The starting design was a 70-residue minibinder that laid its first two helices across the C-terminal region of its target, a hemerythrin domain-containing protein from Streptomyces. All structures and changes in binding were predicted, and none was measured.

Target sequence: MTHGTGVIAEIRADHREAQERIARLEALPVEDLRCRALADELTALLVRTAVAEETHVYPVVRERLGNGRELADQEVSAHTRIEEILKELEDLEADDPRFTEGLSTLKSVVSAQALDEEVRLLPELARACSEQELNTLGQLVRRTKETAPTRPHPSLPTAPPAITFVAPGVGFVDRLRDTLSGRPH

Starting binder: SLADRLLDEFLAKMEAYLEEVAGQIRNEQKATDVYGLASLKFLIAAQNGEANIDASMDEFKAKIQDVIAQ

In silico complex, binder last:
């Protein structure tokens, strides 16, 4: 019962969803006009997942695990790289060769981060937390995703206390911009 | 668009400042509200061709300092 409940289930589900969305995007013909909208939806998923983990999960990892700082720092570094790639993609049309190249790089970095997190971090988190604590973290993660940014912000604070109030503010502005421009998330 | 690029620059500067002073903020909701309002005000100015990042940052910092003082 300790595997796949609470925040661990949330994180694994997000990894699978991101991988599936990347696969859908890759299956589209080069220059397909739907690529931009799918990339924007993928961006929002990756960003909200990263923010929720940085807000609630990694502080616990840093506090409770003997190697927690190293584990968390590696995942935050990967999140920052992912957001940098996503930011670069925002300025490209789907038919730009750099869009396809960036998407391939994104797939590699996302897949590596997901594997590292699932193999190295999640088992230790499961050992360090009770079932109730994992369920509470899952609820907090879901709540934070509702107000998280929808656009890449590589310079966003990556830890409390700043992330807890900067991220919702950025999320509000992002959603206003999305509504005004018709951008999906 | 030019307004979107200017807004992104302004947002990044506000984010950096908030990280700098985050340890001094006790009323997080008020800080979030100040950030959101400053963003909207700047977007409107940028769409009208009247944005000034330095002036807007000066105003933002002053309002955040008011939040810290409360």

The binder's Leu18, Ala22, Ile25, Glu28 and Ala31 gathered around target Phe165, whose backbone was hydrogen bonded to binder Thr32. Along helix 1, Glu19 met the target's Pro157 and Ala162, and Glu15 its Val166 and Val170. Binder Asp4 and Asp8 formed salt bridges with target Arg177, and Asp8 also paired with target Lys87. Each new design was made from the best so far, its parent.

The first design swapped Tyr35 to Lys in helix 2 and gave a large predicted loss. The tyrosine had lain against target Gly169 and Val170, whereas the lysine variant could not be placed reliably. A glycine leaves backbone exposed for a flat ring to cover, a job that a flexible, charged chain probably did poorly.

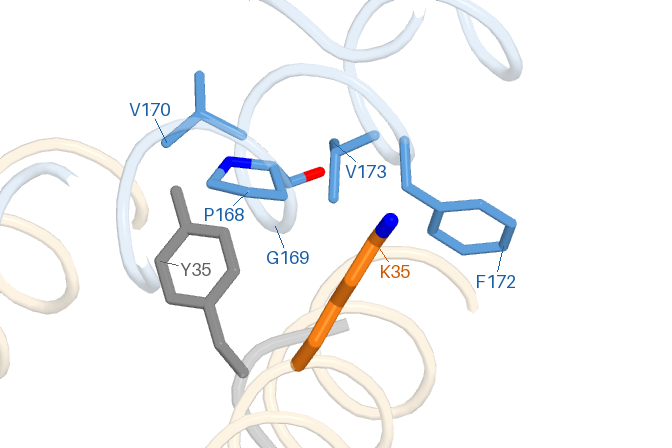
Tyr35 (gray) to Lys (orange), laid onto the parent's pose, with target Gly169, Val170 and their neighbours in blue. Only one of the repeated predictions is pictured each time, with dashes for its possible hydrogen bonds; the text counts only contacts that most of the models share.

Swapping Leu18 to Phe together with Glu19 to Met underperformed in silico. Leu18 had touched target Phe165 and Val166, and Glu19 target Pro157 and Ala162. The new binding mode was uncertain, and the loss could not be assigned to either swap.

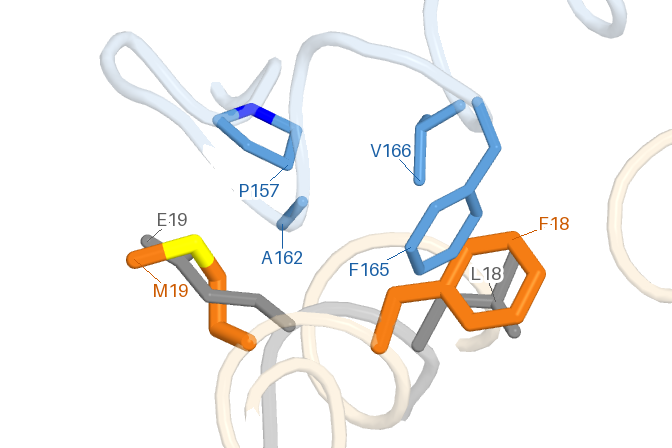
Leu18 to Phe and Glu19 to Met, beside target Pro157, Ala162, Phe165 and Val166.

Ala22 to Tyr, late in helix 1, brought a predicted loss. The alanine's methyl had sat against target Ala162 and Phe165. No dependable pose emerged for the tyrosine, perhaps because there was too little room for a ring.

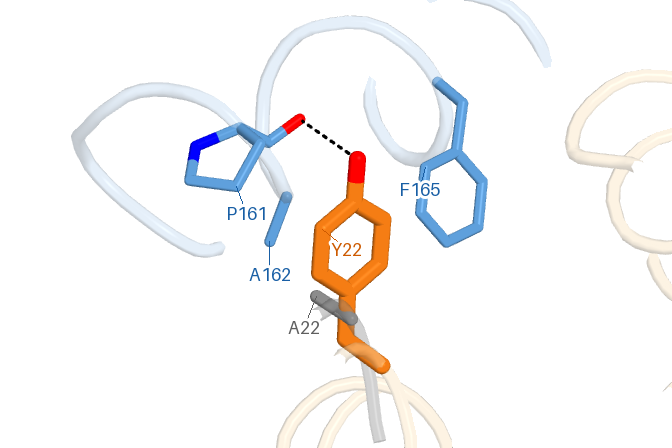
Ala22 to Tyr, with target Pro161, Ala162 and Phe165.

With Leu37 to Lys in helix 2, the design outperformed its parent in silico, and the swap was kept. Neither side chain made a steady contact with the target, so the contacts did not explain the gain.

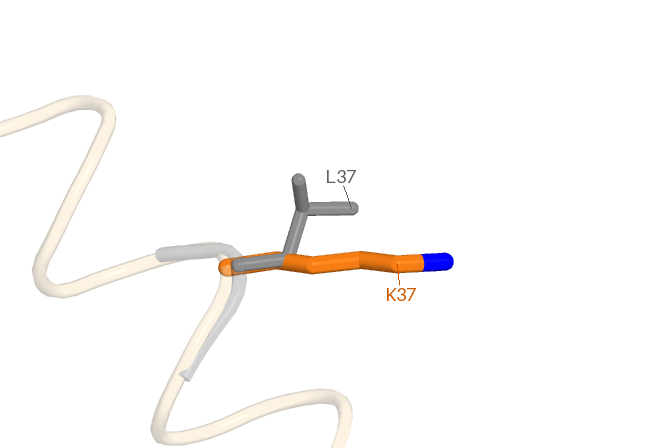
Leu37 to Lys, with no target residue near enough to be drawn.

Ala31 to Leu, also in helix 2, produced a large predicted loss. Ala31 had rested against target Phe165, and the leucine variant had no well-defined position. The extra bulk plausibly crowded a ring already surrounded by binder side chains.

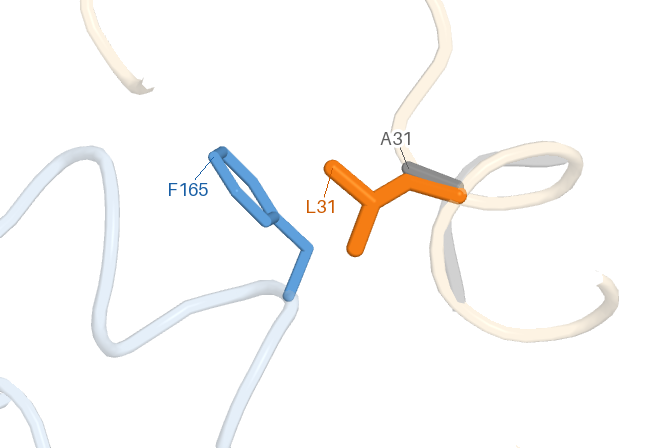
Ala31 to Leu, next to target Phe165.

The next design combined Asp4 to Gln with Glu15 to Tyr and underperformed badly in silico. The first swap removed the charge that had paired with target Arg177, and the second put a large ring where glutamate had met target Val166 and Val170. Either could have been responsible, and the complex was too uncertain to show new contacts.

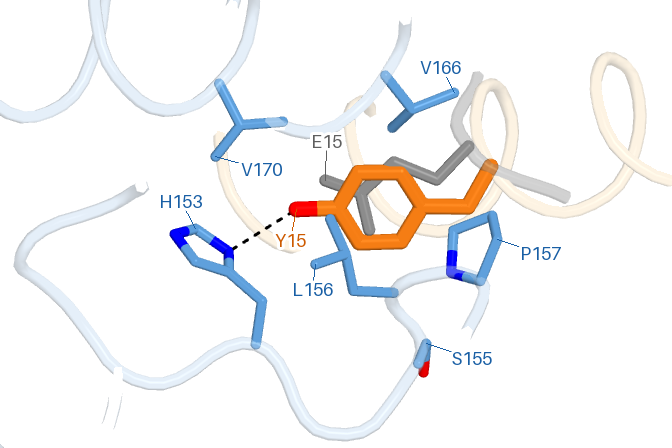
Glu15 to Tyr, near target Ser155, Pro157, Val166 and Val170.

Met14 to Gln with Leu40 to Met gave a large predicted gain, and both passed into the parent. Position 14, in helix 1, had no steady target contact before or after. In helix 2, Leu40 had only grazed target Leu176, while Met40 settled against it. Methionine's longer, flexible chain may have closed a hydrophobic gap, although neither swap was tried alone.

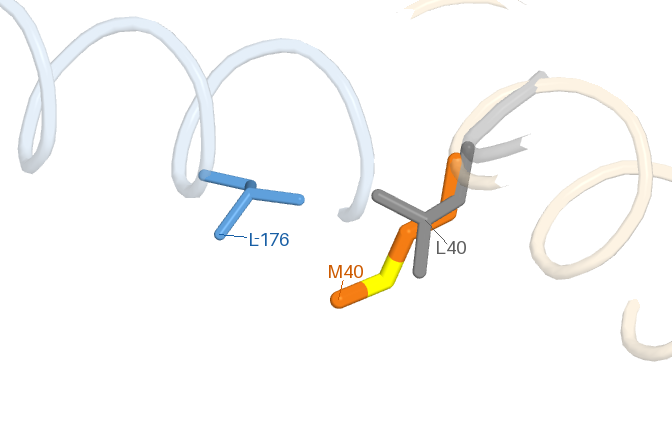
Leu40 to Met, beside target Leu176.

Glu15 to Arg led to a large predicted loss. In this parent, Glu15 hydrogen bonded to target Ser155 besides touching target Val166 and Val170. With arginine, no arrangement could be trusted. Its length, its positive charge or both may have suited this spot poorly.

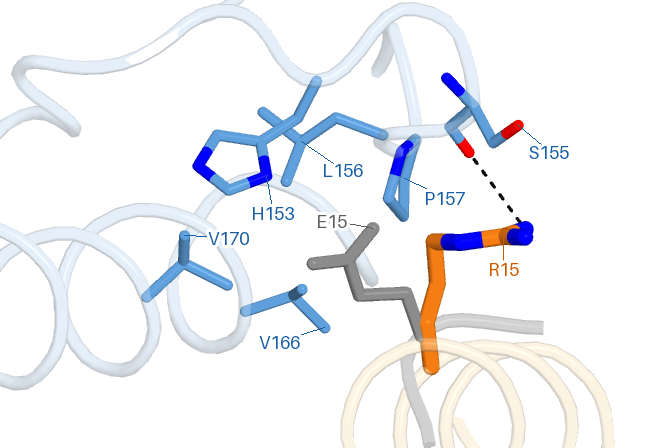
Glu15 to Arg, near target Ser155, Val166 and Val170.

The design carrying Ala22 to Trp underperformed by a wide margin in silico. The tryptophan kept alanine's contact with target Ala162 and reached target Pro157 and Val166, but gave up target Phe165. Elsewhere, binder Leu11 gained target Arg177 and binder Glu15 traded target Val166 for His153, while binder Leu18 and Glu19 lost target Phe165 and Pro157, respectively. The ring seemed to have shifted helix 1, consistent with the shortage of room suggested by tyrosine.

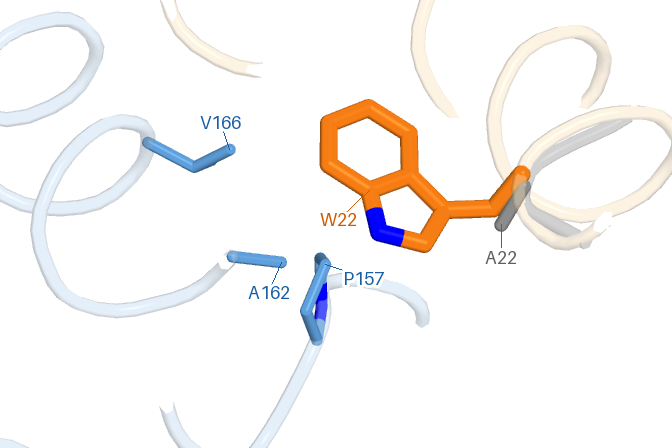
Ala22 to Trp, with the old binder laid onto the new pose, beside target Pro157, Ala162 and Val166.

Thr32 to Ile in helix 2 left predicted binding about level, and the parent stayed. Threonine's hydrogen bond to the backbone of target Phe165 and its contact with target Pro168 gave way to a nonpolar contact with Phe165. Binder Leu18 and Ala31 came away from that residue, and binder Glu15 again exchanged target Val166 for His153. The new contacts may have roughly offset the lost ones.

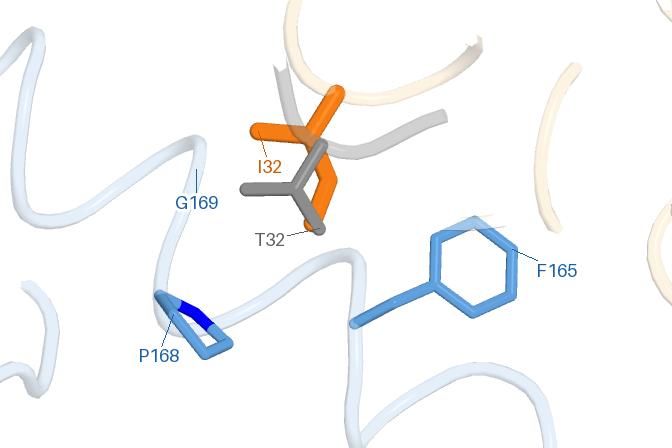
Thr32 to Ile, with target Phe165, Pro168 and Gly169.

Further along helix 2, Leu43 to Glu caused a large predicted loss. The leucine had merely brushed target Leu180, yet the glutamate variant could not be positioned with any assurance. So slight a contact hardly explained the result, though a charge beside the target's leucines may have been costly.

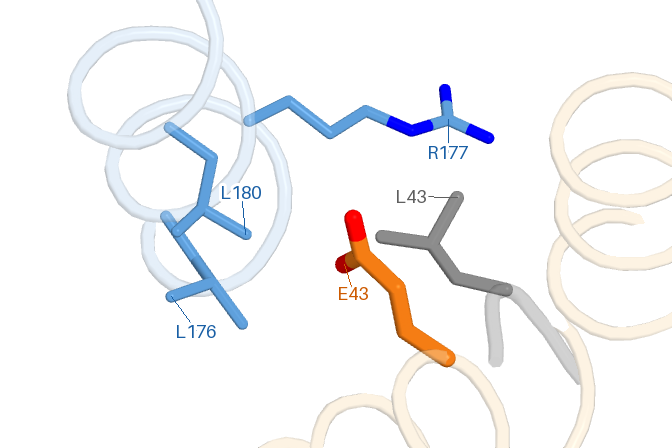
Leu43 to Glu, near target Leu176, Arg177 and Leu180.

Pairing Ser39 to Met with Met40 to Ile gave a design that strongly underperformed in silico. Ser39 had lain against target Val173 and Met40 against target Leu176, and afterwards the pose was unresolved. Crowding at position 39 and shorter reach at position 40 were both possible causes.

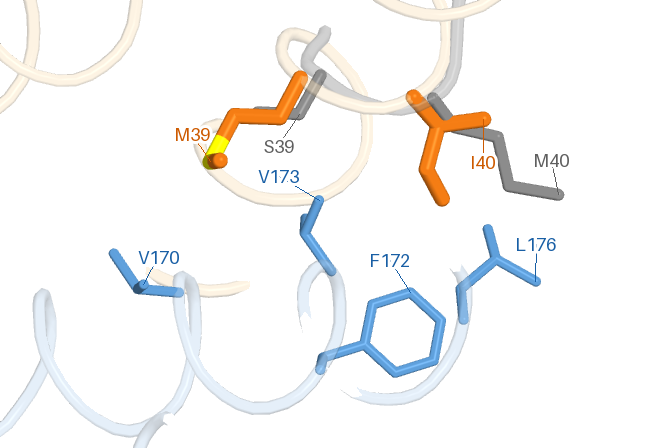
Ser39 to Met and Met40 to Ile, with target Val170, Phe172, Val173 and Leu176.

Leu7 to Met with Glu19 to Ser, both in helix 1, came out as a predicted loss. Met7 leaned on target Arg177 as leucine had. Ser19 only skimmed target Ser155 and Pro157, where glutamate had fitted against target Pro157 and Ala162. Binder Glu15 moved from target Val166 to His153, and binder Leu18 and Thr32 lost target Phe165 and Pro168, respectively. The short serine was the likelier cause, but it was not tested separately.

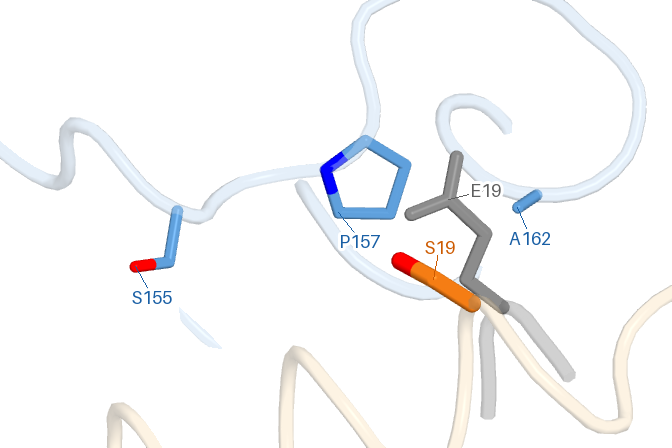
Glu19 to Ser, beside target Ser155, Pro157 and Ala162.

Glu15 to His outperformed the parent in silico and was carried forward. Histidine retained the hydrogen bond to target Ser155 and the contact with target Val166, though not Val170, and lay along the target loop at Ser155, Leu156 and Pro157. Binder Ala22, Met40 and Leu43 picked up target Pro161, Val173 and Arg177, respectively, while binder Asp8 lost its salt bridge to Arg177. A compact polar ring apparently could both bond to this loop and fit against it.

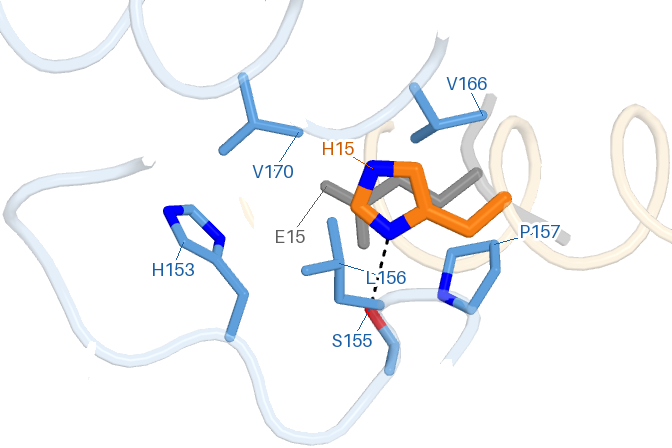
Glu15 to His, with target Ser155, Leu156, Pro157 and Val166.

Glu28 to Pro yielded a predicted gain and was kept. Both residues touched target Phe165, so the contacts offered no clear reason. Proline often suits the first turn of a helix, and it may have steadied the start of helix 2.

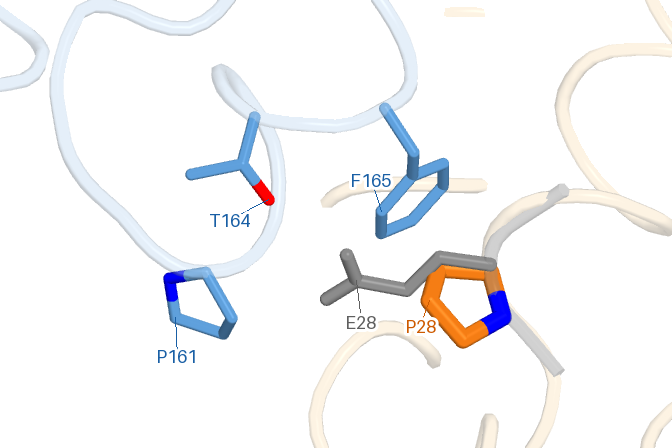
Glu28 to Pro, near target Pro161, Thr164 and Phe165.

That design was the best overall, carrying Met14 to Gln, Glu15 to His, Glu28 to Pro, Leu37 to Lys and Leu40 to Met. It showed a large predicted gain over the start and had a confidently modelled interface, in which His15 also reached target Val170.

Final binder: SLADRLLDEFLAKQHAYLEEVAGQIRNPQKATDVYGKASMKFLIAAQNGEANIDASMDEFKAKIQDVIAQ

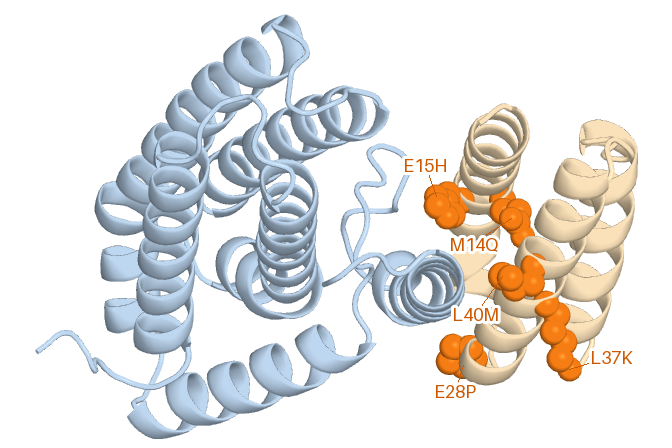
The final complex, with the target in pale blue, the binder in pale orange and side chains that differ from the start as orange spheres.

Against this target, the predictions favored a close fit around Phe165, built from the binder's Leu18, Ile25 and Pro28 and small side chains at positions 22 and 31. Position 32 accepted threonine or isoleucine. Facing the target's Ser155 to Pro157 loop, they favored histidine at binder position 15, with glutamate retained at 19. The target's hydrophobic stretch from Gly169 to Leu180 was best matched by an aromatic ring at binder position 35, serine at 39, methionine at 40 and leucine at 43, while binder Asp4 and Asp8 supplied salt bridges to target Arg177 and Lys87. The evidence at positions 4, 18, 19, 39 and 40 came only from paired swaps, and positions 8 and 25 were never varied. The predictions argued most clearly against bulk at 22 or 31, arginine at 15, lysine at 35 and glutamate at 43.